Designing a minibinder against a DUF3224 protein

How do you grip a surface built mostly from beta strands, where oily and aromatic side chains lie among charged ones? A binder has to cover the nonpolar patches while finding partners for any polar groups it cuts off from water. That is the problem posed by this target, a DUF3224 domain-containing protein from Pseudonocardiaceae.

Target sequence: MIAGMSTTTGRFDLTRWDEDTYHDEHGVRLVAVSVAKAFEGGISGTSTARLLQALAKEGAAAYVGIEHVSAAVDGRSGTFVLQHCAVASDTGRQLTVEVVPNSGSGQLAGISGELTITVSPEGEHTYSFTYELG

Starting minibinder, 74 residues: MLRIAVNEKRKMIVIMDDEGDALYWFVLDPEGYLEVYLNLGDAMRVLVRRVPAKDFAEAEAYVRRYAERLEARR

Predicted structure:
Amino acid sequence: MIAGMSTTTGRFDLTRWDEDTYHDEHGVRLVAVSVAKAFEGGISGTSTARLLQALAKEGAAAYVGIEHVSAAVDGRSGTFVLQHCAVASDTGRQLTVEVVPNSGSGQLAGISGELTITVSPEGEHTYSFTYELG
Amino acid sequence: MLRIAVNEKRKMIVIMDDEGDALYWFVLDPEGYLEVYLNLGDAMRVLVRRVPAKDFAEAEAYVRRYAERLEARR
């Protein structure tokens, strides 16, 4: 029996960050990025992701991304997909990172949830992952 | 309320939110330019602009004005 929402935390390192700028004109830069991560803590494993970024004038930026995670979550092993959507400008920023429905496999079948990321002034990435197994 | 962390030794200034999440990094390079990086998501330190700043005092003054404008728009 699953007891509802769980929250787990930890950190990750970026182990690959390969950029491909495919447009850079009129103050707008578009970049495709290939990403890999190593997770520690409640999520223990690795992921890969593909991002599309837009860098605009006046410090505005956005990205979308799809991330495939292969990991143990609180000791349960499997895979799942995270989708990223973010925008920032002078007026604020929004970032969502959510599990794609029905993307879970193995012991993570039925997983749903959301992940938040905090970056310290020193550049350390920490996360909080709130999830359910359905 | 936005907060600022200053590290003169590393020539770096960070604007943070109330929860300590870094929003912008400012790095003064040896050539007299302040690099402005936006933090967005995964680890995005995206260089969004580069402005003249002859020394760290000028860079810090720039960053404090930047933070004031951001705060006024929240």
């Amino acid at each position: 029996m699953i007891a509802g929402m769980s929250t787990t935390t930890g950190r990750f390192d970026l182990t690959r960050w390969d950029e491909d700028t495919y447009h850079d004109e009129h103050g707008v830069r578009l970049v495709a990025v290939s990403v890999a991560k190593a997770f520690e803590g409640g999520i223990s494993g690795t992921s890969t992701a593909r991002l599309l970024q837009a860098l605009a004038k006046e410090g505005a930026a956005a990205y979308v991304g799809i991330e495939h995670v292969s990991a143990a979550v609180d000791g349960r092993s499997g895979t799942f997909v995270l989708q990223h959507c973010a925008v920032a400008s002078d007026t604020g920023r929004q970032l969502t990172v959510e599990v794609v429905p029905n993307s879970g496999s193995g012991q993570l079948a039925g997983i749903s949830g959301e992940l938040t990321i905090t970056v310290s002034p020193e550049g350390e990435h920490t996360y909080s992952f709130t999830y359910e197994l359905g | 309320m936005l907060r600022i962390a200053v590290n003169e030794k590393r020539k770096m200034i960070v604007i943070m939110d109330d929860e300590g999440d870094a929003l912008y990094w400012f790095v003064l390079d040896p050539e007299g330019y302040l690099e402005v990086y936006l933090n967005l998501g995964d680890a995005m330190r995206v260089l969004v602009r580069r402005v003249p700043a002859k020394d760290f005092a000028e860079a810090e003054a720039y960053v404090r004005r930047y933070a004031e404008r951001l705060e006024a728009r929240r």

Each mutant of the binder is made from, and compared with, the best design so far. All the structures and outcomes are computed predictions about the interface, not measurements.

What do Trp25Phe and Ala43Gly do together? Prediction: binding is reduced. The binder's Trp25 lay against target Val119 and Pro121 and hydrogen bonded to the Pro121 backbone, which phenylalanine's side chain cannot do. But the mutant has no reliable placement on the target, so the cause is uncertain.

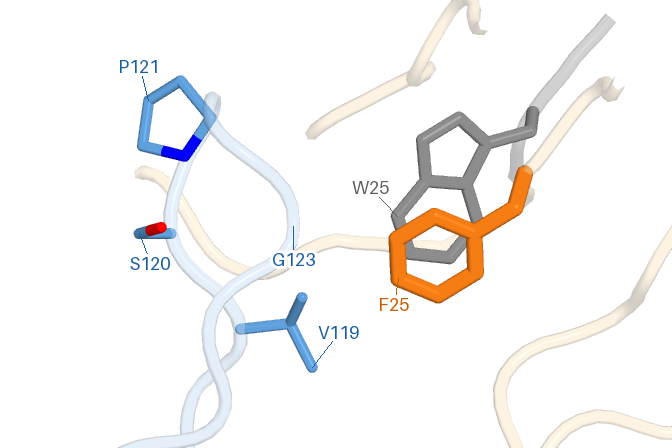
Trp25Phe near target Val119 and Pro121, with the old side chain in gray, the new one in orange and target residues in blue. Throughout, dashed lines are the polar contacts of just the one model drawn; the text goes by what most predictions agree on, which may be fewer bonds.

What about Met12Arg, on the binder's second strand? Prediction: binding is essentially unchanged. Methionine only grazed target Pro121, while arginine hydrogen bonds to its backbone. The binder's Trp25 loses its own bond to that backbone, so the two may cancel. The starting design stays.

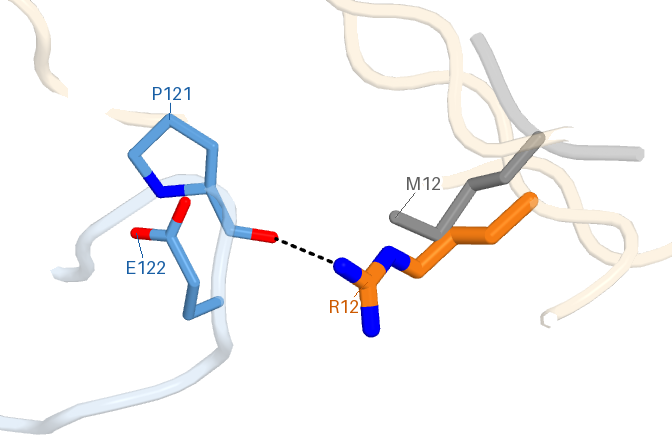
Met12Arg beside target Pro121 and Glu122.

How does Ala43Gly fare alone? Prediction: the modelled interaction gets weaker. This loop alanine only brushed target His125, and the mutant cannot be positioned with confidence. Glycine's flexibility may unsettle the loop in this sequence context.

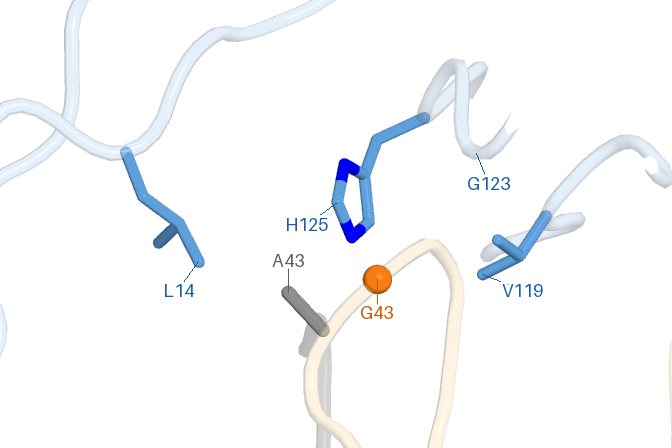
Ala43Gly laid onto the earlier design's pose, near target Leu14 and His125.

What happens with Gly20Tyr and Ala22Ile? Prediction: the mutant comes out far behind. Both sit in a binder loop where Ala22 made a backbone-to-backbone hydrogen bond with target Val119. Larger side chains may obstruct that close approach, though there is no dependable complex to confirm it.

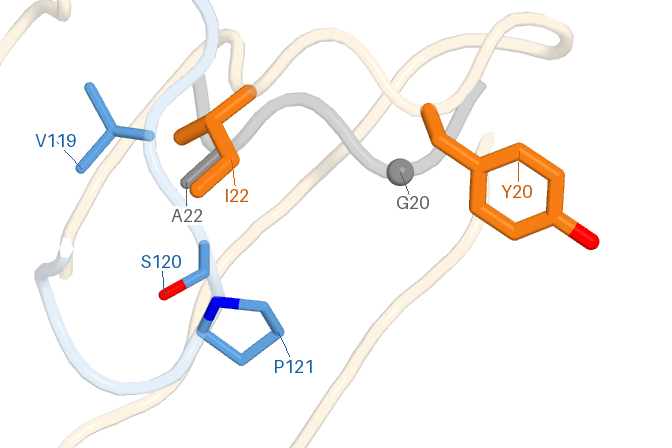
Gly20Tyr and Ala22Ile by target Val119, Ser120 and Pro121.

And Asn39Arg with Arg49Glu? Prediction: computed affinity decreases. The backbone of binder Asn39 hydrogen bonded to target Arg93, and binder Arg49 to the backbone of target Glu58. Each mutation could bring like charges together, but the binding arrangement is too uncertain to blame either.

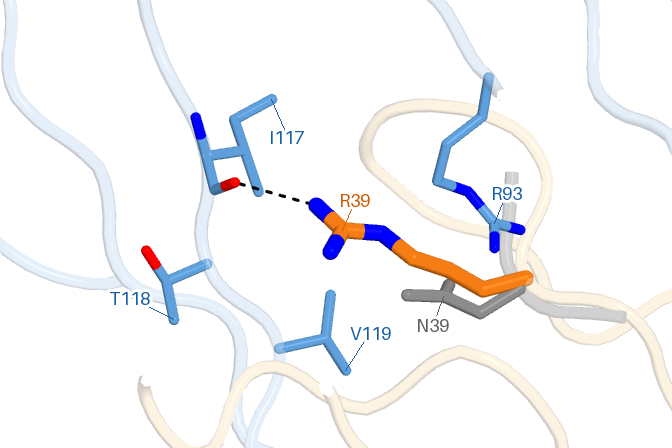
Asn39Arg near target Arg93, Ile117 and Val119.

Do Val14Met and Arg45Lys make a difference? Prediction: the mutant is expected to bind more weakly. Val14, on the binder's second strand, rested on target Pro121, while loop residue Arg45 had no consistent partner. Without a trustworthy placement for the mutant, the contacts offer no explanation.

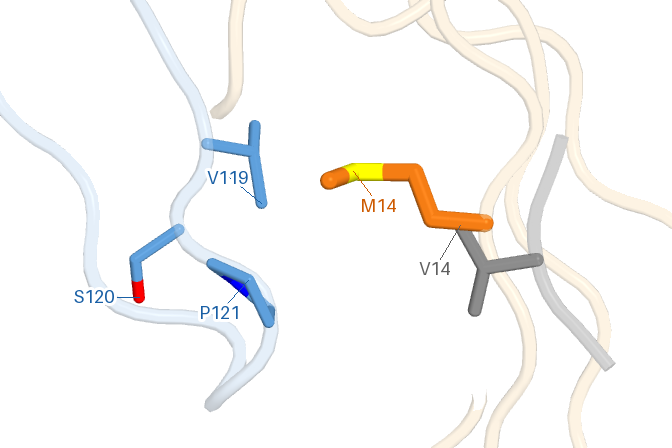
Val14Met alongside target Val119, Ser120 and Pro121.

What does Val48Thr do on the binder's fifth strand? Prediction: binding stays about level. Threonine resembles valine in shape, with a hydroxyl replacing a methyl, and it keeps the contact with target Gly59. The mutation is not kept.

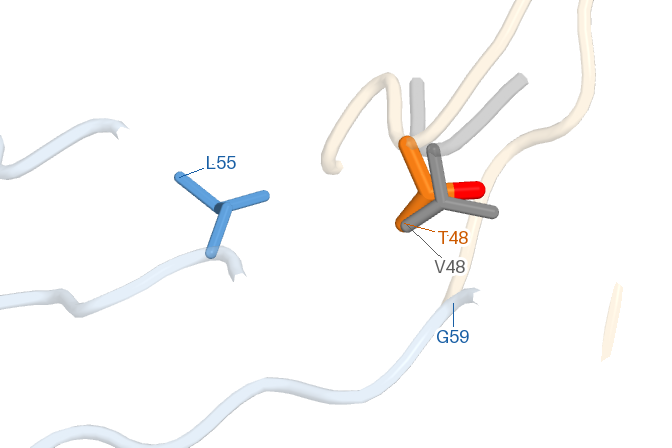
Val48Thr near target Leu55 and Gly59.

How about Trp25Tyr, on the third strand? Prediction: computed affinity holds roughly steady. Tyrosine gives up tryptophan's contact with target Val119, stays against Pro121, and hydrogen bonds to the backbones of Ser120, Pro121 and Gly123. Polar contacts may offset the smaller ring. The starting design remains the best so far.

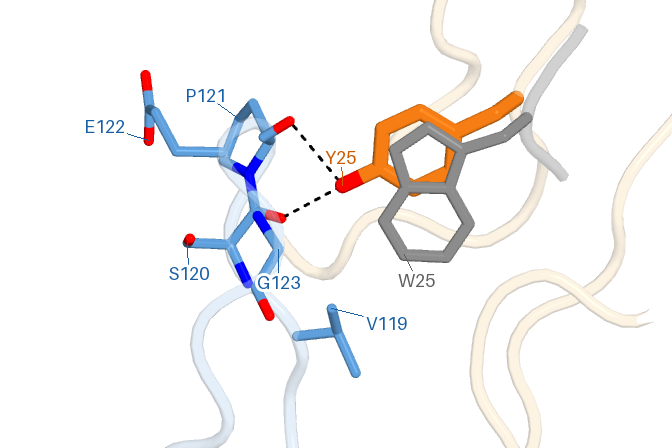
Trp25Tyr beside the target stretch from Val119 to Gly123.

What if Ala43Gly comes with Val46Pro? Prediction: the modelled interaction gets stronger, and both mutations are carried forward. The backbone of binder Gly43 now hydrogen bonds to target His125, and Pro46 sits on target Leu55 as valine did. Between them, Met44 gains contact with target Leu51 and Tyr63. Ala43Gly alone was unfavorable, so proline's rigid ring may organize a loop that glycine allows to bend. Val46Pro is untested by itself.

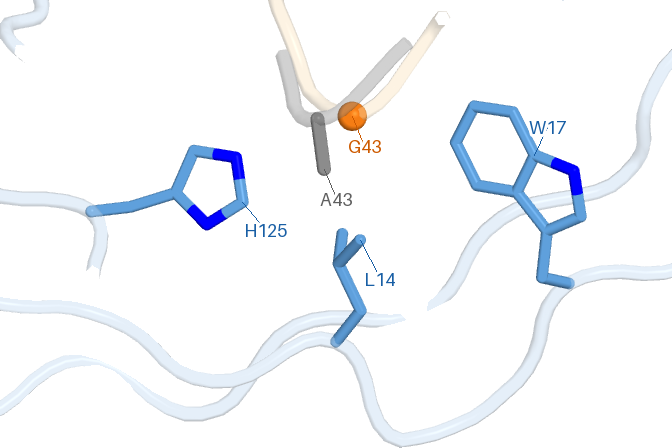
Ala43Gly near target Leu14, Trp17 and His125.

What comes of combining Trp25Phe, Asn39Arg and Asp42Glu? Prediction: binding is improved, and all three are kept. The binder's Asp42 formed a salt bridge with target Lys37 but lay near the like-charged Glu67. Glutamate, one methylene longer, keeps the bridge, nestles against target Phe12, Leu14 and Ile117, and hydrogen bonds to Tyr63 and, through its backbone, His125. Binder Arg39 retains the backbone bond to target Arg93 despite their shared charge, while Phe25 makes only faint contact. Glu42 looks influential, but this mutant cannot apportion credit.

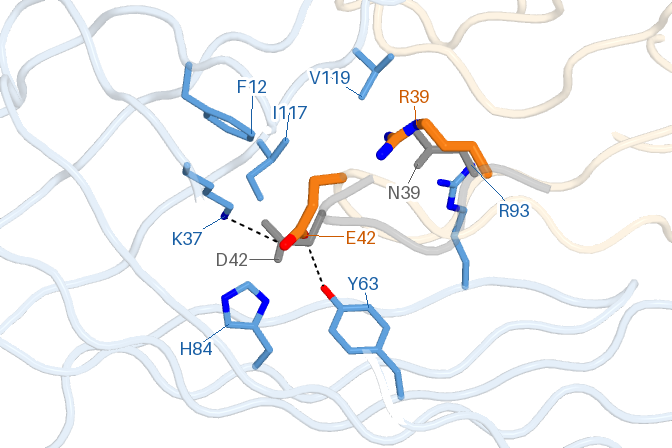
Asp42Glu and Asn39Arg among target Phe12, Lys37, Tyr63 and Arg93.

What if Arg39Asn and Glu42Asp restore those two original residues? Prediction: computed affinity decreases sharply. Aspartate still pairs with target Lys37, but it gives up Phe12, Leu14 and the Tyr63 hydrogen bond and is again near Glu67. Binder Asn39 makes much the same contacts as arginine. The pair evidently matters, and the contacts point to glutamate's reach as the likelier reason.

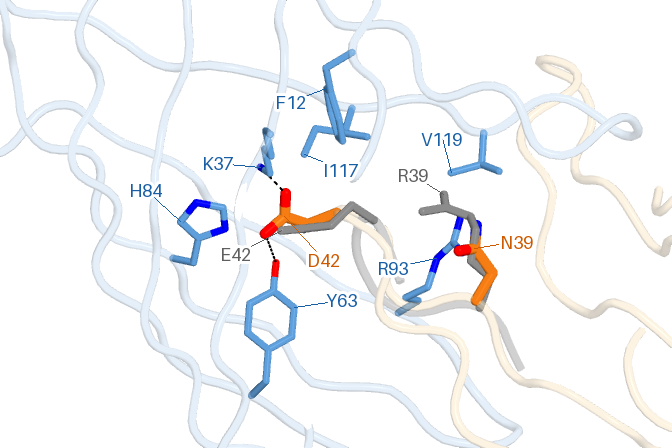
Glu42Asp and Arg39Asn among target Lys37, Tyr63, His84 and Arg93.

What does Ala5Tyr do on the binder's first strand? Prediction: the mutant is expected to bind more tightly and becomes the best design so far. Alanine already touched target Pro121. Tyrosine keeps that contact and adds a hydrogen bond to Glu122, while binder Phe25 also settles onto the proline. A ring tipped with a hydroxyl plausibly suits a target loop offering a nonpolar face beside an acid.

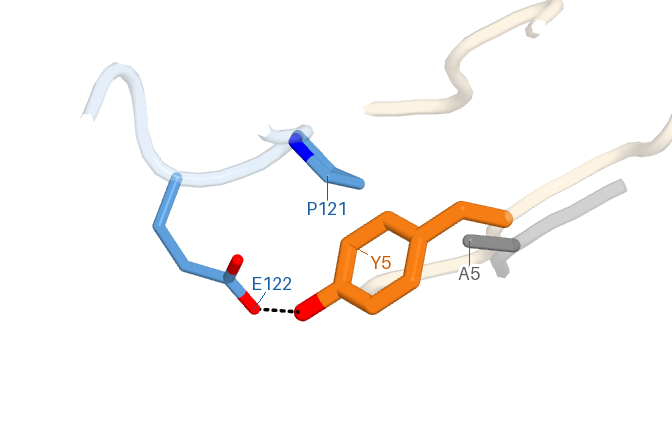
Ala5Tyr beside target Pro121 and Glu122.

How do Met16Thr and Met44Ser fare? Prediction: binding is reduced. On the binder's second strand, threonine scarcely reaches target Pro121, where Met16 rested. In the loop, Met44 lay across target Gln53, Leu55 and Tyr63, whereas serine touches Trp17 and hydrogen bonds to Gln53. Both mutations remove nonpolar surface, so either could contribute.

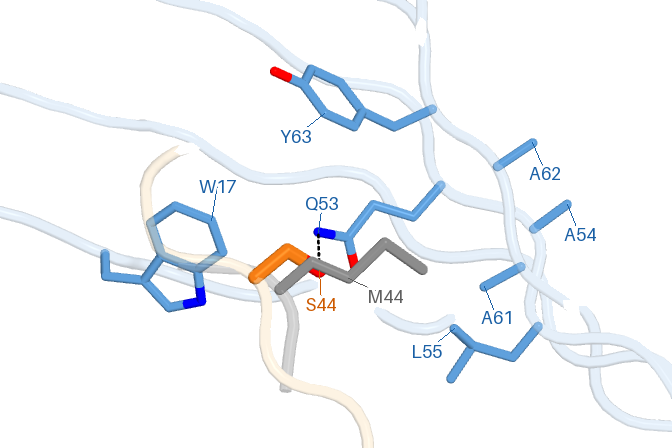
Met44Ser near target Trp17, Gln53, Leu55 and Tyr63.

What about Ile4Val, Met44Ser and Arg45Tyr together? Prediction: this mutant comes out behind. Binder position 4 has no lasting target contact either way. Tyr45 hydrogen bonds to target His125, which arginine only skimmed, but Ser44 again lets go of target Leu55 and Tyr63, making it the common suspect.

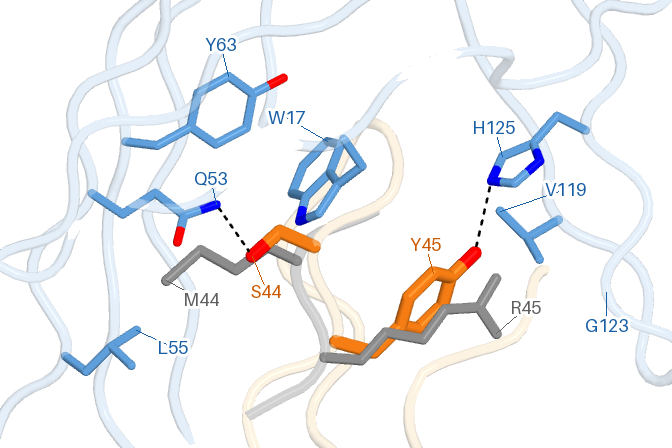
Met44Ser and Arg45Tyr with target Trp17, Gln53, Tyr63 and His125.

And Met44Ser by itself? Prediction: the modelled interaction gets much weaker. Serine's hydrogen bond to target Gln53 apparently cannot replace methionine's long, flexible, nonpolar chain lying over Leu55 and Tyr63. The previous two mutants lost less, so their other mutations may have partly compensated.

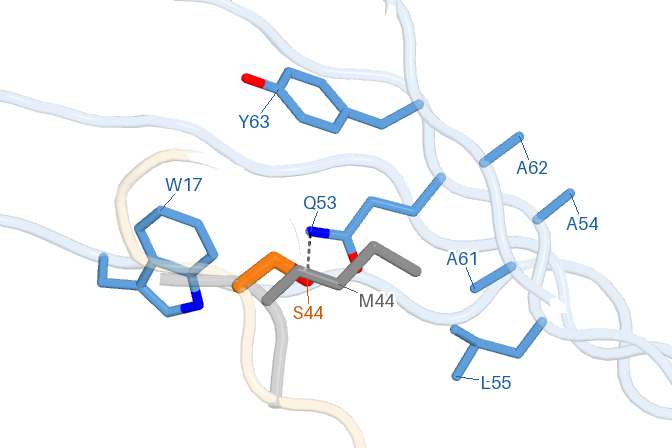
Met44Ser among target Trp17, Gln53, Leu55 and Tyr63.

What follows from Val27Asn and Arg45Tyr? Prediction: binding is greatly reduced. Neither residue at binder position 27 holds a target contact, and Tyr45, like arginine, only skims target Val119 and His125. These contacts explain little. Asparagine may disturb the binder's third strand, and elsewhere Glu42 loses its backbone bond to target His125.

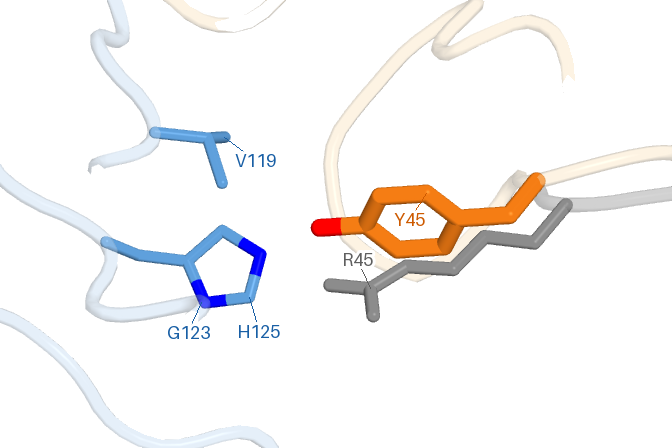
Arg45Tyr near target Val119, Gly123 and His125.

What do the loop mutations Asp21Leu, Arg39Trp and Met44Phe do? Prediction: computed affinity falls steeply. The binder's Leu21 loses aspartate's hydrogen bond to the target Val119 backbone, Trp39 loses the backbone bond to target Arg93, and Phe44 trades target Leu55 for Ala61. Binder Glu42 also slips away from target Phe12 and Leu14. The added bulk may distort the fit, though no single mutation can be blamed.

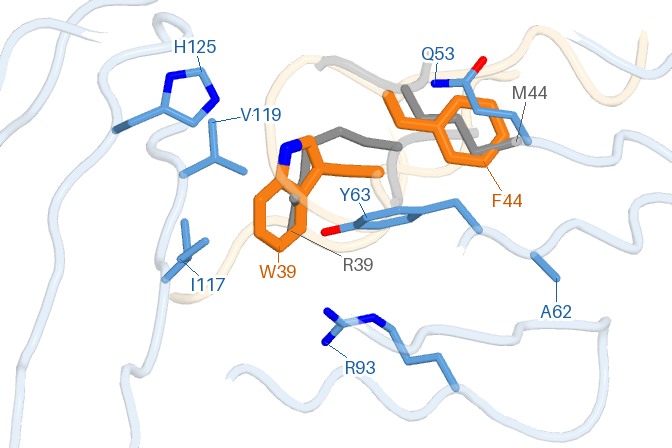
Met44Phe and Arg39Trp with target Gln53, Tyr63, Arg93 and Val119.

What happens with Gly20Leu, Asp21Phe and Pro46Trp? Prediction: the mutant is expected to bind far more weakly. The binder's Gly20 and Asp21 lay alongside target Thr118 and Val119, and Pro46 rested on target Leu55. No convincing complex emerges, so crowding in these loops is only a plausible guess.

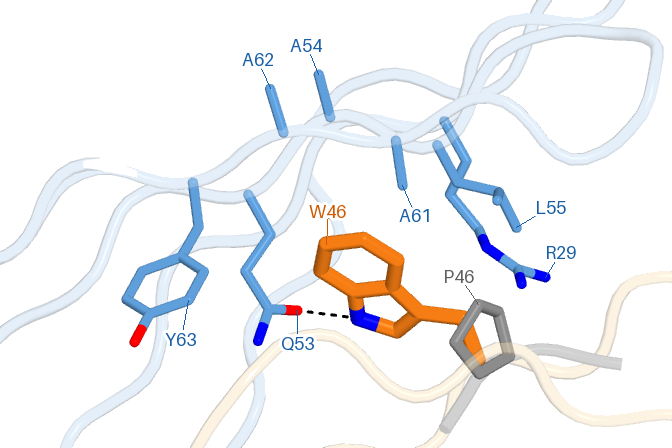
Pro46Trp near target Arg29, Gln53 and Leu55.

The best design overall carries Ala5Tyr, Trp25Phe, Asn39Arg, Asp42Glu, Ala43Gly and Val46Pro. It is predicted to bind far more tightly than the start, with a confidently modelled interface.

Final sequence: MLRIYVNEKRKMIVIMDDEGDALYFFVLDPEGYLEVYLRLGEGMRPLVRRVPAKDFAEAEAYVRRYAERLEARR

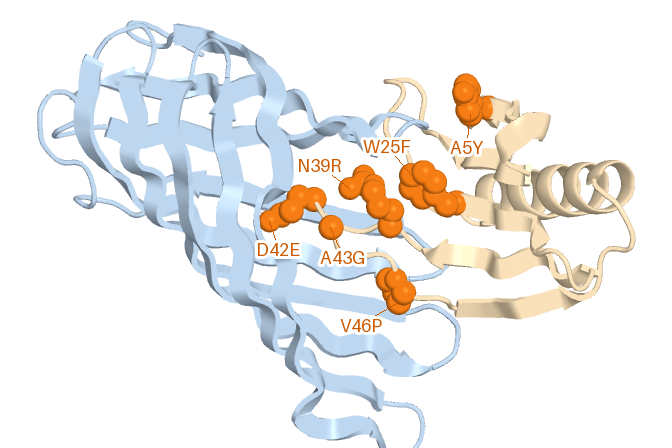
The final complex, with the target in pale blue, the binder in pale orange and side chains that differ from the start as orange spheres.

So what does this target want? The predictions favor a binder loop, from position 39 to 46, fitted closely to the target's strands. Leu40 and Met44 supply nonpolar side chains around target Tyr63, and Glu42 supplies an acid long enough to engage both Lys37 and Tyr63 on the target, although its effect is never separated from that of Arg39. Gly43 is favored in the company of Pro46.

They also favor surrounding target Pro121 with nonpolar and aromatic side chains at binder positions 5, 14, 16 and 25, with Tyr5 adding a hydrogen bond to target Glu122. Binder Asp21 and Ala22 hydrogen bond to the backbone of target Val119, and binder Arg73 pairs with target Asp90.

The clearest thing to avoid in these predictions is shrinking binder Met44 to serine. Combined mutants also argue against bulky replacements at positions 20 to 22, large aromatics at 39, 44 and 46, and asparagine at 27, though none of these is tested alone.